# A nanobody on the sheet face of a DUF3168 domain

The target is a DUF3168 domain-containing protein from Nocardiopsis, and the binder is a single-domain antibody (nanobody). Every structure and every binding outcome below is a computed estimate; none has been measured.

Target sequence: MASAAWPLQQAIYQRLAGDTELTAITGVHDEVPEAATYPHVLIGEVVEEPDDSHDNQGLTVAFVLHIWSKYRGYGEIGRILAHLDRLLDRRPLTVDGFELVAIFREHHRMLRDPDPTIRHCPVRYRVWLNKER

Starting binder sequence: DVQLVESGGGVVQPGGSLRLSCVASGYSISNFDMGWYRQAPGKEREKVAHIYSRGGAIYADSAKGRFTISRDESKNTVYLQMNSLRPEDTAAYYCRALNVWTFEEYWGQGTLVTVSS

Residues are numbered sequentially along each chain as shown.

## The site

The binder covers a face built mostly from target strands. Its centre is largely apolar (Leu42, Val46, Val47, Ala62, Phe63, Val64), with Trp68 to one side and the charged residues Glu45, Arg109 and Arg124 among the strands. A loop from Leu111 to Ile118 adds prolines and two acids, Asp113 and Asp115.

In the starting design, binder Trp101 and Phe103 (CDR3) cover the strands. Tyr52 (CDR2) lies against target Val32, Leu42 and His66 and hydrogen-bonds with Trp68. The Arg54 side chain hydrogen-bonds to the target backbone at Asp30, Ile43 and Gly44. Framework residues Tyr37, Glu44, Arg45, Lys47 and Trp107 meet the proline-rich loop.

## F103M

I'd call F103M a loser for binding the target, on the predictions. In the parent, here the starting design, Phe103 in CDR3 lies across target Val64, His107, His108, Arg109 and the Pro122–Arg124 stretch, and its backbone hydrogen-bonds to Arg109. The model finds no reliable placement for the mutant, so its contacts cannot be compared. Losing an aromatic ring from this broad contact may be part of the cost. The starting design remains the parent.

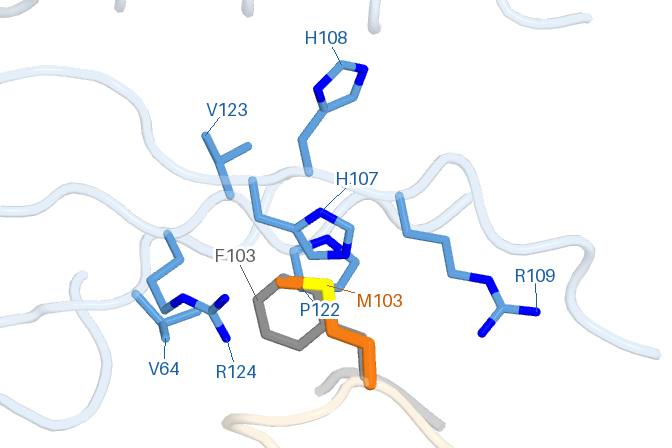
F103M beside target residues Val64, His107, Arg109 and Arg124, with the old side chain gray, the new one orange and the target's residues blue. The close-ups each come from a single predicted structure, whose polar contacts are dashed; the description keeps to bonds found in a majority of the models.

## S53G + R96H + F103M

All told, the S53G + R96H + F103M mutant is predicted to bind the target more strongly than the starting design. Ser53 in CDR2 gives up a hydrogen bond to target Glu45 when it becomes glycine. Position 96 in CDR3 has no lasting contact as arginine or as histidine. Met103 keeps His107, Arg109, Pro122, Val123 and the backbone hydrogen bond to Arg109, but loses Val64, His108 and Arg124. Elsewhere, Tyr52 and Ile58 gain contact with Trp68, while Tyr37 and Arg45 lose Pro114. F103M alone does not improve the starting design, so the gain presumably depends on its companions, though which one matters is unresolved. All three mutations carry forward into the new parent.

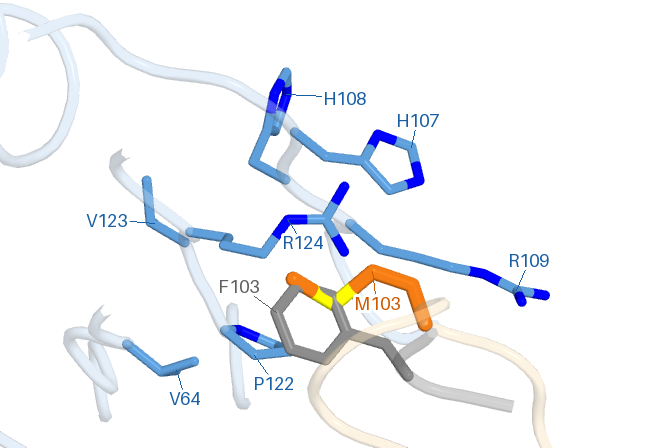
F103M, within the triple mutant, beside target residues Val64, His107, Arg109, Pro122 and Arg124.

## D33L

For the D33L mutant, the computed affinity flag is up. Asp33 in CDR1 only grazes target His66; Leu33 settles against Trp68 instead. An apolar side chain plausibly suits that aromatic surface better than an acid does. Around it, Tyr37 regains Pro114, Glu44 returns to Pro116 and Lys47 forms a salt bridge with Asp113, although Tyr52 and Ile58 give up their packing against Trp68. D33L joins the parent.

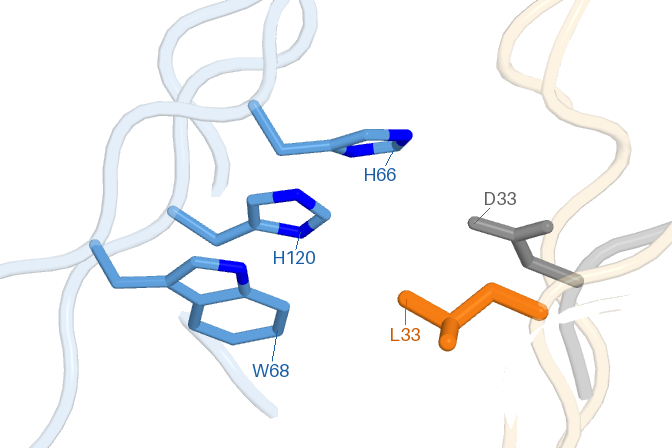
D33L beside target residues His66, Trp68 and His120.

## G55R

I'd call G55R a clear loser for binding the target, with a large predicted drop. Gly55 in CDR2 has no lasting contact in the parent. Arg55 gains many: hydrogen bonds to the Gln9 side chain and to the backbone of Asp30, Ile43 and Gly44, plus a backbone-to-backbone bond with Val32. In CDR3, Trp101 trades Val46 for Arg124, and Met103 loses Arg124. These modest losses do not explain so large a drop; a bulky charged chain in place of glycine may carry a cost that the contacts do not show. The parent is unchanged.

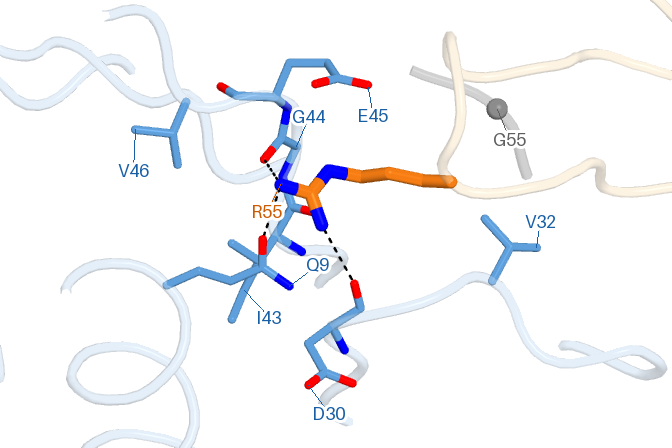
G55R beside target residues Gln9, Asp30, Val32, Ile43 and Gly44, with the old binder laid onto the new pose.

## G55R + I58Y + H96R

All told, the G55R + I58Y + H96R mutant is predicted to bind the target much more weakly. Arg55 again reaches Gln9, Val32 and the backbone of Ile43 and Gly44. Ile58 in CDR2 lies against target Val32 and Ala36 in the parent; Tyr58 turns to target Tyr38, with a hydrogen bond as well as packing. Position 96 stays on Pro114 as histidine or arginine. Meanwhile Tyr52 leaves Val32, Leu42 and His66, which may account for some of the loss, though the three mutations cannot be separated. The parent stands.

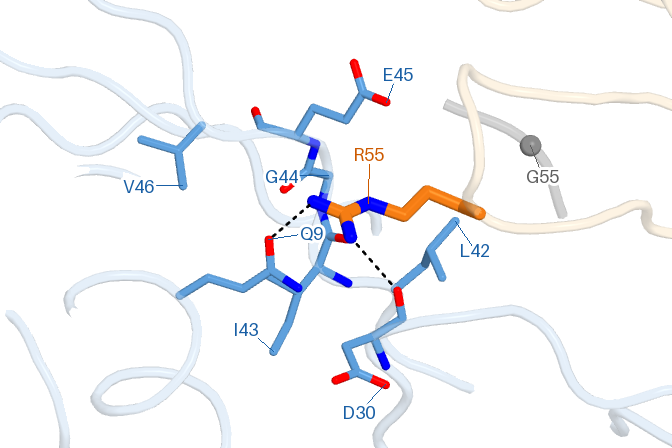
G55R, within the triple mutant, beside target residues Gln9, Leu42, Ile43, Gly44 and Glu45, with the old binder laid onto the new pose.

## V100F

For the V100F mutant, the computed affinity flag is down. Val100 in CDR3 sits against target Glu45, and Phe100 does the same. The recorded difference is next door, where Trp101 loses target Phe63. The larger ring may disturb its neighbour's fit. The parent keeps Val100.

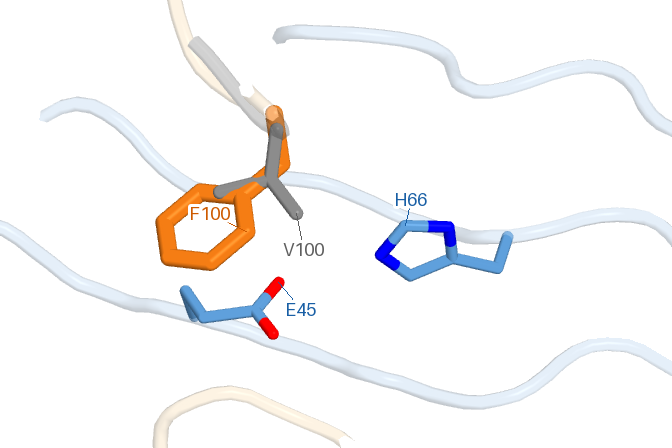
V100F beside target residues Glu45 and His66.

## E105T

I'd call E105T a winner for binding the target, as far as the model can tell. Glu105, late in CDR3, has only loose contact with target Leu111 and Pro114; Thr105 has only loose contact with Leu111. Contacts therefore do not explain the gain. One possibility is charge, since removing an acid near a loop that holds Asp113 and Asp115 could ease repulsion. E105T joins the parent.

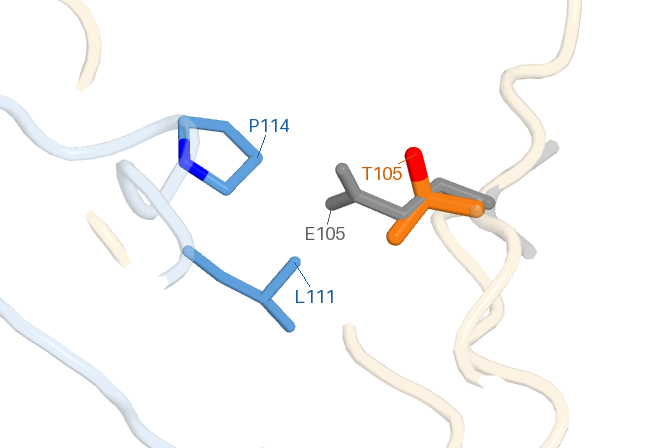
E105T beside target residues Leu111 and Pro114.

## Y52F + G55P + G56Q

All told, the Y52F + G55P + G56Q mutant is predicted to bind the target much more weakly. Phe52 keeps Leu42 and His66 but loses Val32 and the hydrogen bond with Trp68, which a phenylalanine side chain cannot make. Pro55 has no lasting contact, while Gln56 gains a hydrogen bond to the backbone of Asp30. Nearby, Arg54 loses its packing on Gly44, Ile58 loses Ala36 and Met103 loses Val123. The missing tyrosine hydroxyl is a likely contributor, but not an isolated one. The parent is retained.

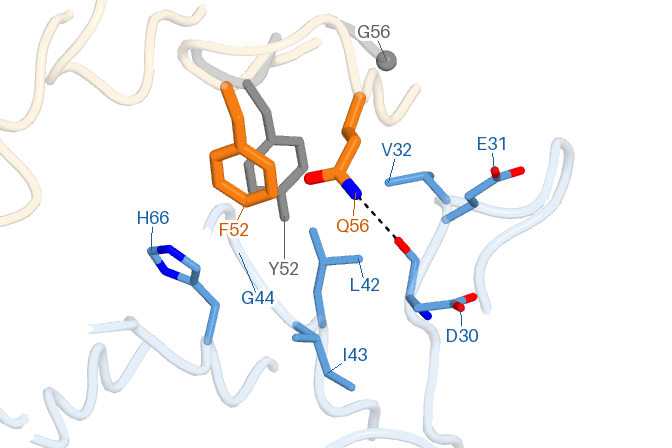
Y52F and G56Q beside target residues Asp30, Val32, Leu42, Gly44 and His66.

## Y52S + W101L + M103Y

For the Y52S + W101L + M103Y mutant, the computed affinity flag is sharply down. Ser52 is left with loose contacts to Leu42, Gly44 and Glu45. Trp101, which covers target residues from Glu45 to Val47 and from Ala62 to Val64 in the parent, becomes a leucine that only skims Arg124. Tyr103 gains a hydrogen bond to His107 but loses His108, Val123, Arg124 and the backbone bond to Arg109. Shrinking two large aromatic side chains probably strips away much of the apolar contact. The parent is unchanged.

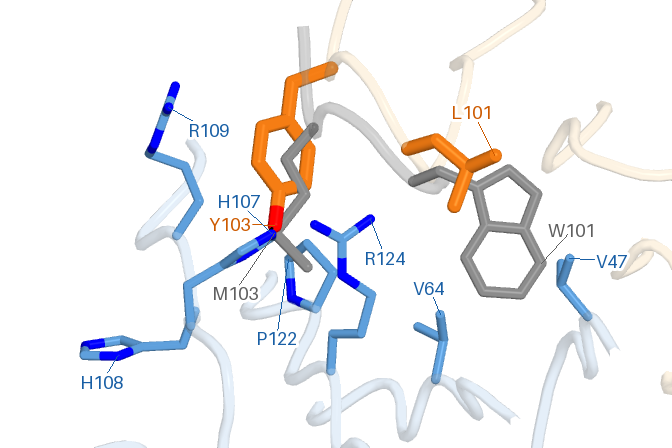
W101L and M103Y beside target residues Val47, Val64, His107, Arg109 and Arg124.

## A57Y + H96K + M103W

I'd call A57Y + H96K + M103W a heavy loser for binding the target, by prediction. In the parent, Ala57 (CDR2) lightly meets target Val32 and Pro33, His96 rests on Pro114, and Met103 spans His107 to Arg109 and Pro122 to Arg124. The model cannot place the mutant reliably, so no new contacts can be read. Added bulk at 57 and 103 may be hard to fit. The parent stands.

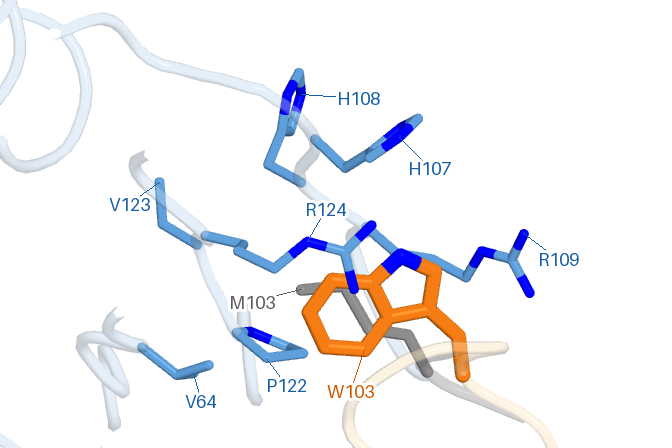
M103W beside target residues Val64, His107, Arg109, Pro122 and Arg124.

## E104S

All told, the E104S mutant is predicted to bind the target no differently. Glu104 in CDR3 has a loose contact with target Arg109, and so does Ser104. Opposite charges should attract, but the contact is apparently too slight for the loss to show. The parent keeps Glu104.

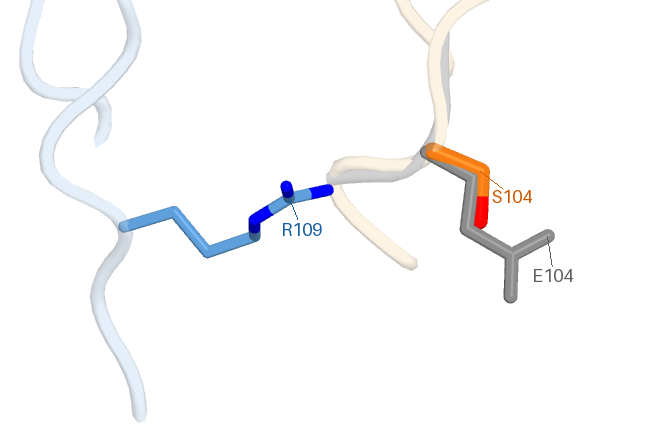
E104S beside target residue Arg109.

## Y52W + A57L + W101Y

For the Y52W + A57L + W101Y mutant, the computed affinity flag is far down. The parent's Tyr52 contacts and hydrogen bond, Ala57's light touch on Val32 and Pro33, and Trp101's broad cover of the strands all lack a dependable counterpart in the model. Both large positions remain aromatic, so aromaticity alone appears insufficient, though the mutations are not separated. The parent is retained.

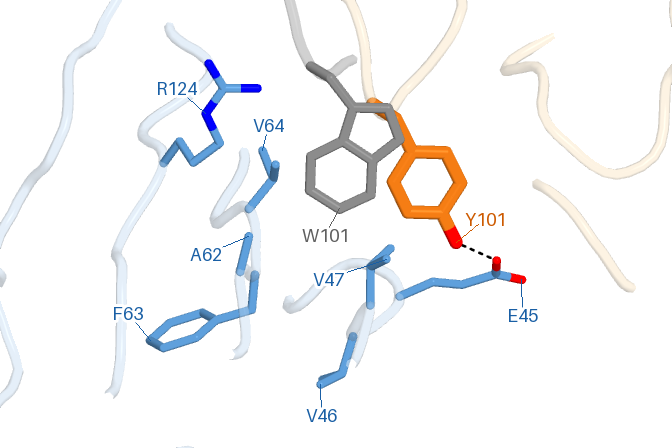
W101Y beside target residues Glu45, Val47, Ala62, Phe63 and Arg124.

## H50T + R54L + L98G

I'd call H50T + R54L + L98G a loser for binding the target, and by a large predicted margin. In the parent, His50 (CDR2) lies against Trp68, Arg54 hydrogen-bonds to Gln9 and to the backbone of Ile43 and Gly44, and Leu98 (CDR3) covers Leu111. The mutant's pose is too uncertain to read. Leucine cannot replace arginine's hydrogen bonds, a plausible part of the loss. The parent is unchanged.

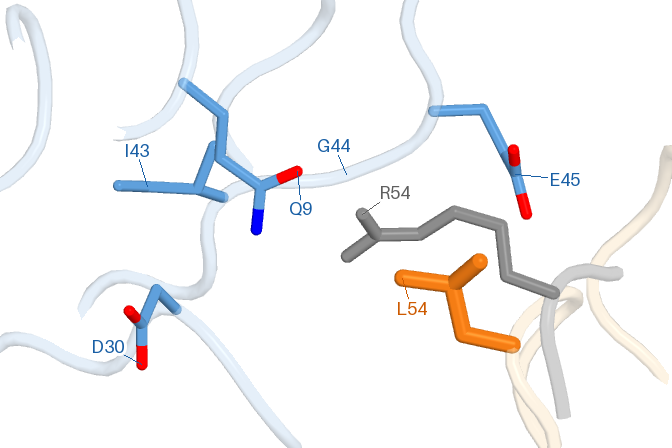
R54L beside target residues Gln9, Asp30, Ile43, Gly44 and Glu45.

## V100L

All told, the V100L mutant is predicted to bind the target more weakly. Val100's steady contact with Glu45 gives way to faint ones with Glu45, Val64, His66 and Arg124. Arg54 loses Gln9 and its packing on Gly44, and Trp101 loses Glu45. Leucine's extra size may be enough to unsettle these neighbours. Val100 stays in the parent.

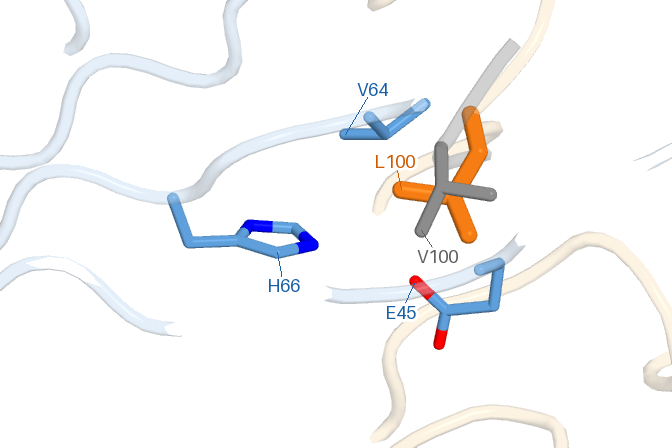
V100L beside target residues Glu45, Val64 and His66.

## Y52F + R54N + G55S

For the Y52F + R54N + G55S mutant, the computed affinity flag is again far down. The parent's Tyr52 and Arg54 supply hydrogen bonds as well as packing, while Gly55 just grazes Val32. No trustworthy pose emerges for the mutant. Asparagine is polar but shorter than arginine, so it may not reach the same partners. The parent stands.

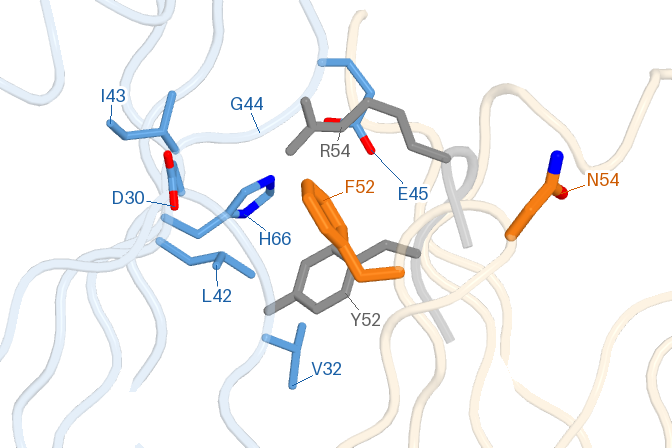
Y52F and R54N beside target residues Asp30, Val32, Leu42, Gly44 and His66.

## L33F + Y52L + I58L

I'd call L33F + Y52L + I58L a loser for binding the target, with another large predicted drop. In the parent, Leu33 rests on Trp68, Tyr52 both packs and hydrogen-bonds, and Ile58 fills against Val32 and Ala36. The mutant has no reliable pose. Leu52 would lack tyrosine's hydroxyl, one possible reason among three mutations. The parent is retained.

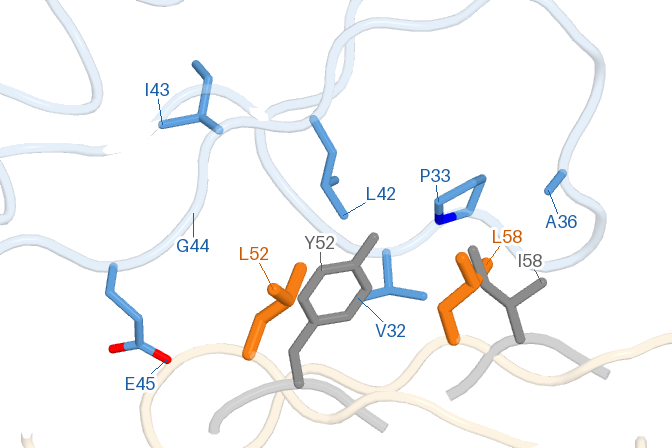
Y52L and I58L beside target residues Val32, Ala36, Leu42, Gly44 and Glu45.

## The final design

The best design carries D33L, S53G, R96H, F103M and E105T. It is predicted to bind far better than the starting design, with a confident modelled interface.

Final binder sequence: DVQLVESGGGVVQPGGSLRLSCVASGYSISNFLMGWYRQAPGKEREKVAHIYGRGGAIYADSAKGRFTISRDESKNTVYLQMNSLRPEDTAAYYCHALNVWTMETYWGQGTLVTVSS

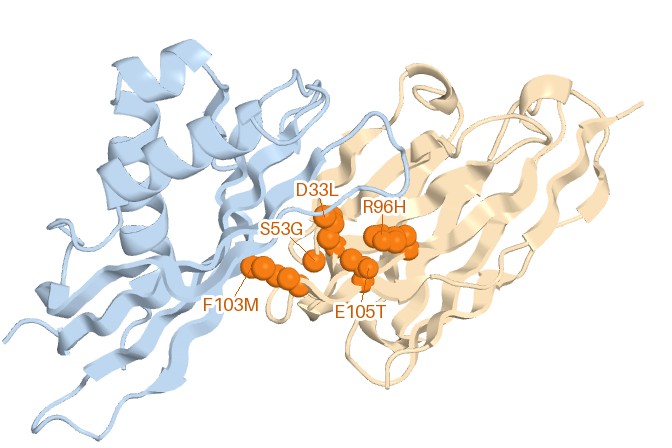
The whole final complex, with the target pale blue, the binder pale orange and the side chains that differ from the start shown as orange spheres.

## What this target wants from a binder

The predictions favor a large aromatic anchor over the apolar strands: Trp101, whose replacements by leucine and tyrosine both fall in heavily losing combinations. They favor Tyr52, which joins ring packing to a hydrogen bond with Trp68; phenylalanine, serine, tryptophan and leucine all fare badly there, though always alongside other mutations. Arg54 suits the exposed strand backbone, and neither leucine nor asparagine appears to stand in for it, with the same caveat.

Smaller positions matter too. Valine is preferred at 100, where phenylalanine and leucine each lose on their own. Glycine is preferred at 55: arginine alone costs a great deal despite its many new contacts, a warning against counting contacts as affinity. Leucine at 33 suits Trp68 better than aspartate does. Methionine at 103 works in the company of S53G and R96H, but not by itself in the starting design.

Toward the loop from Leu111 to Ile118, threonine is favored over glutamate at 105, while 104 tolerates serine without gain. Framework residues Tyr37, Arg45, Lys47 and Trp107 meet this loop in the final model; they were never varied, so their importance is inferred from contacts alone. What the predictions advise against is trimming the aromatic anchors, giving up Arg54's hydrogen bonds, or adding bulk at positions 55 and 100.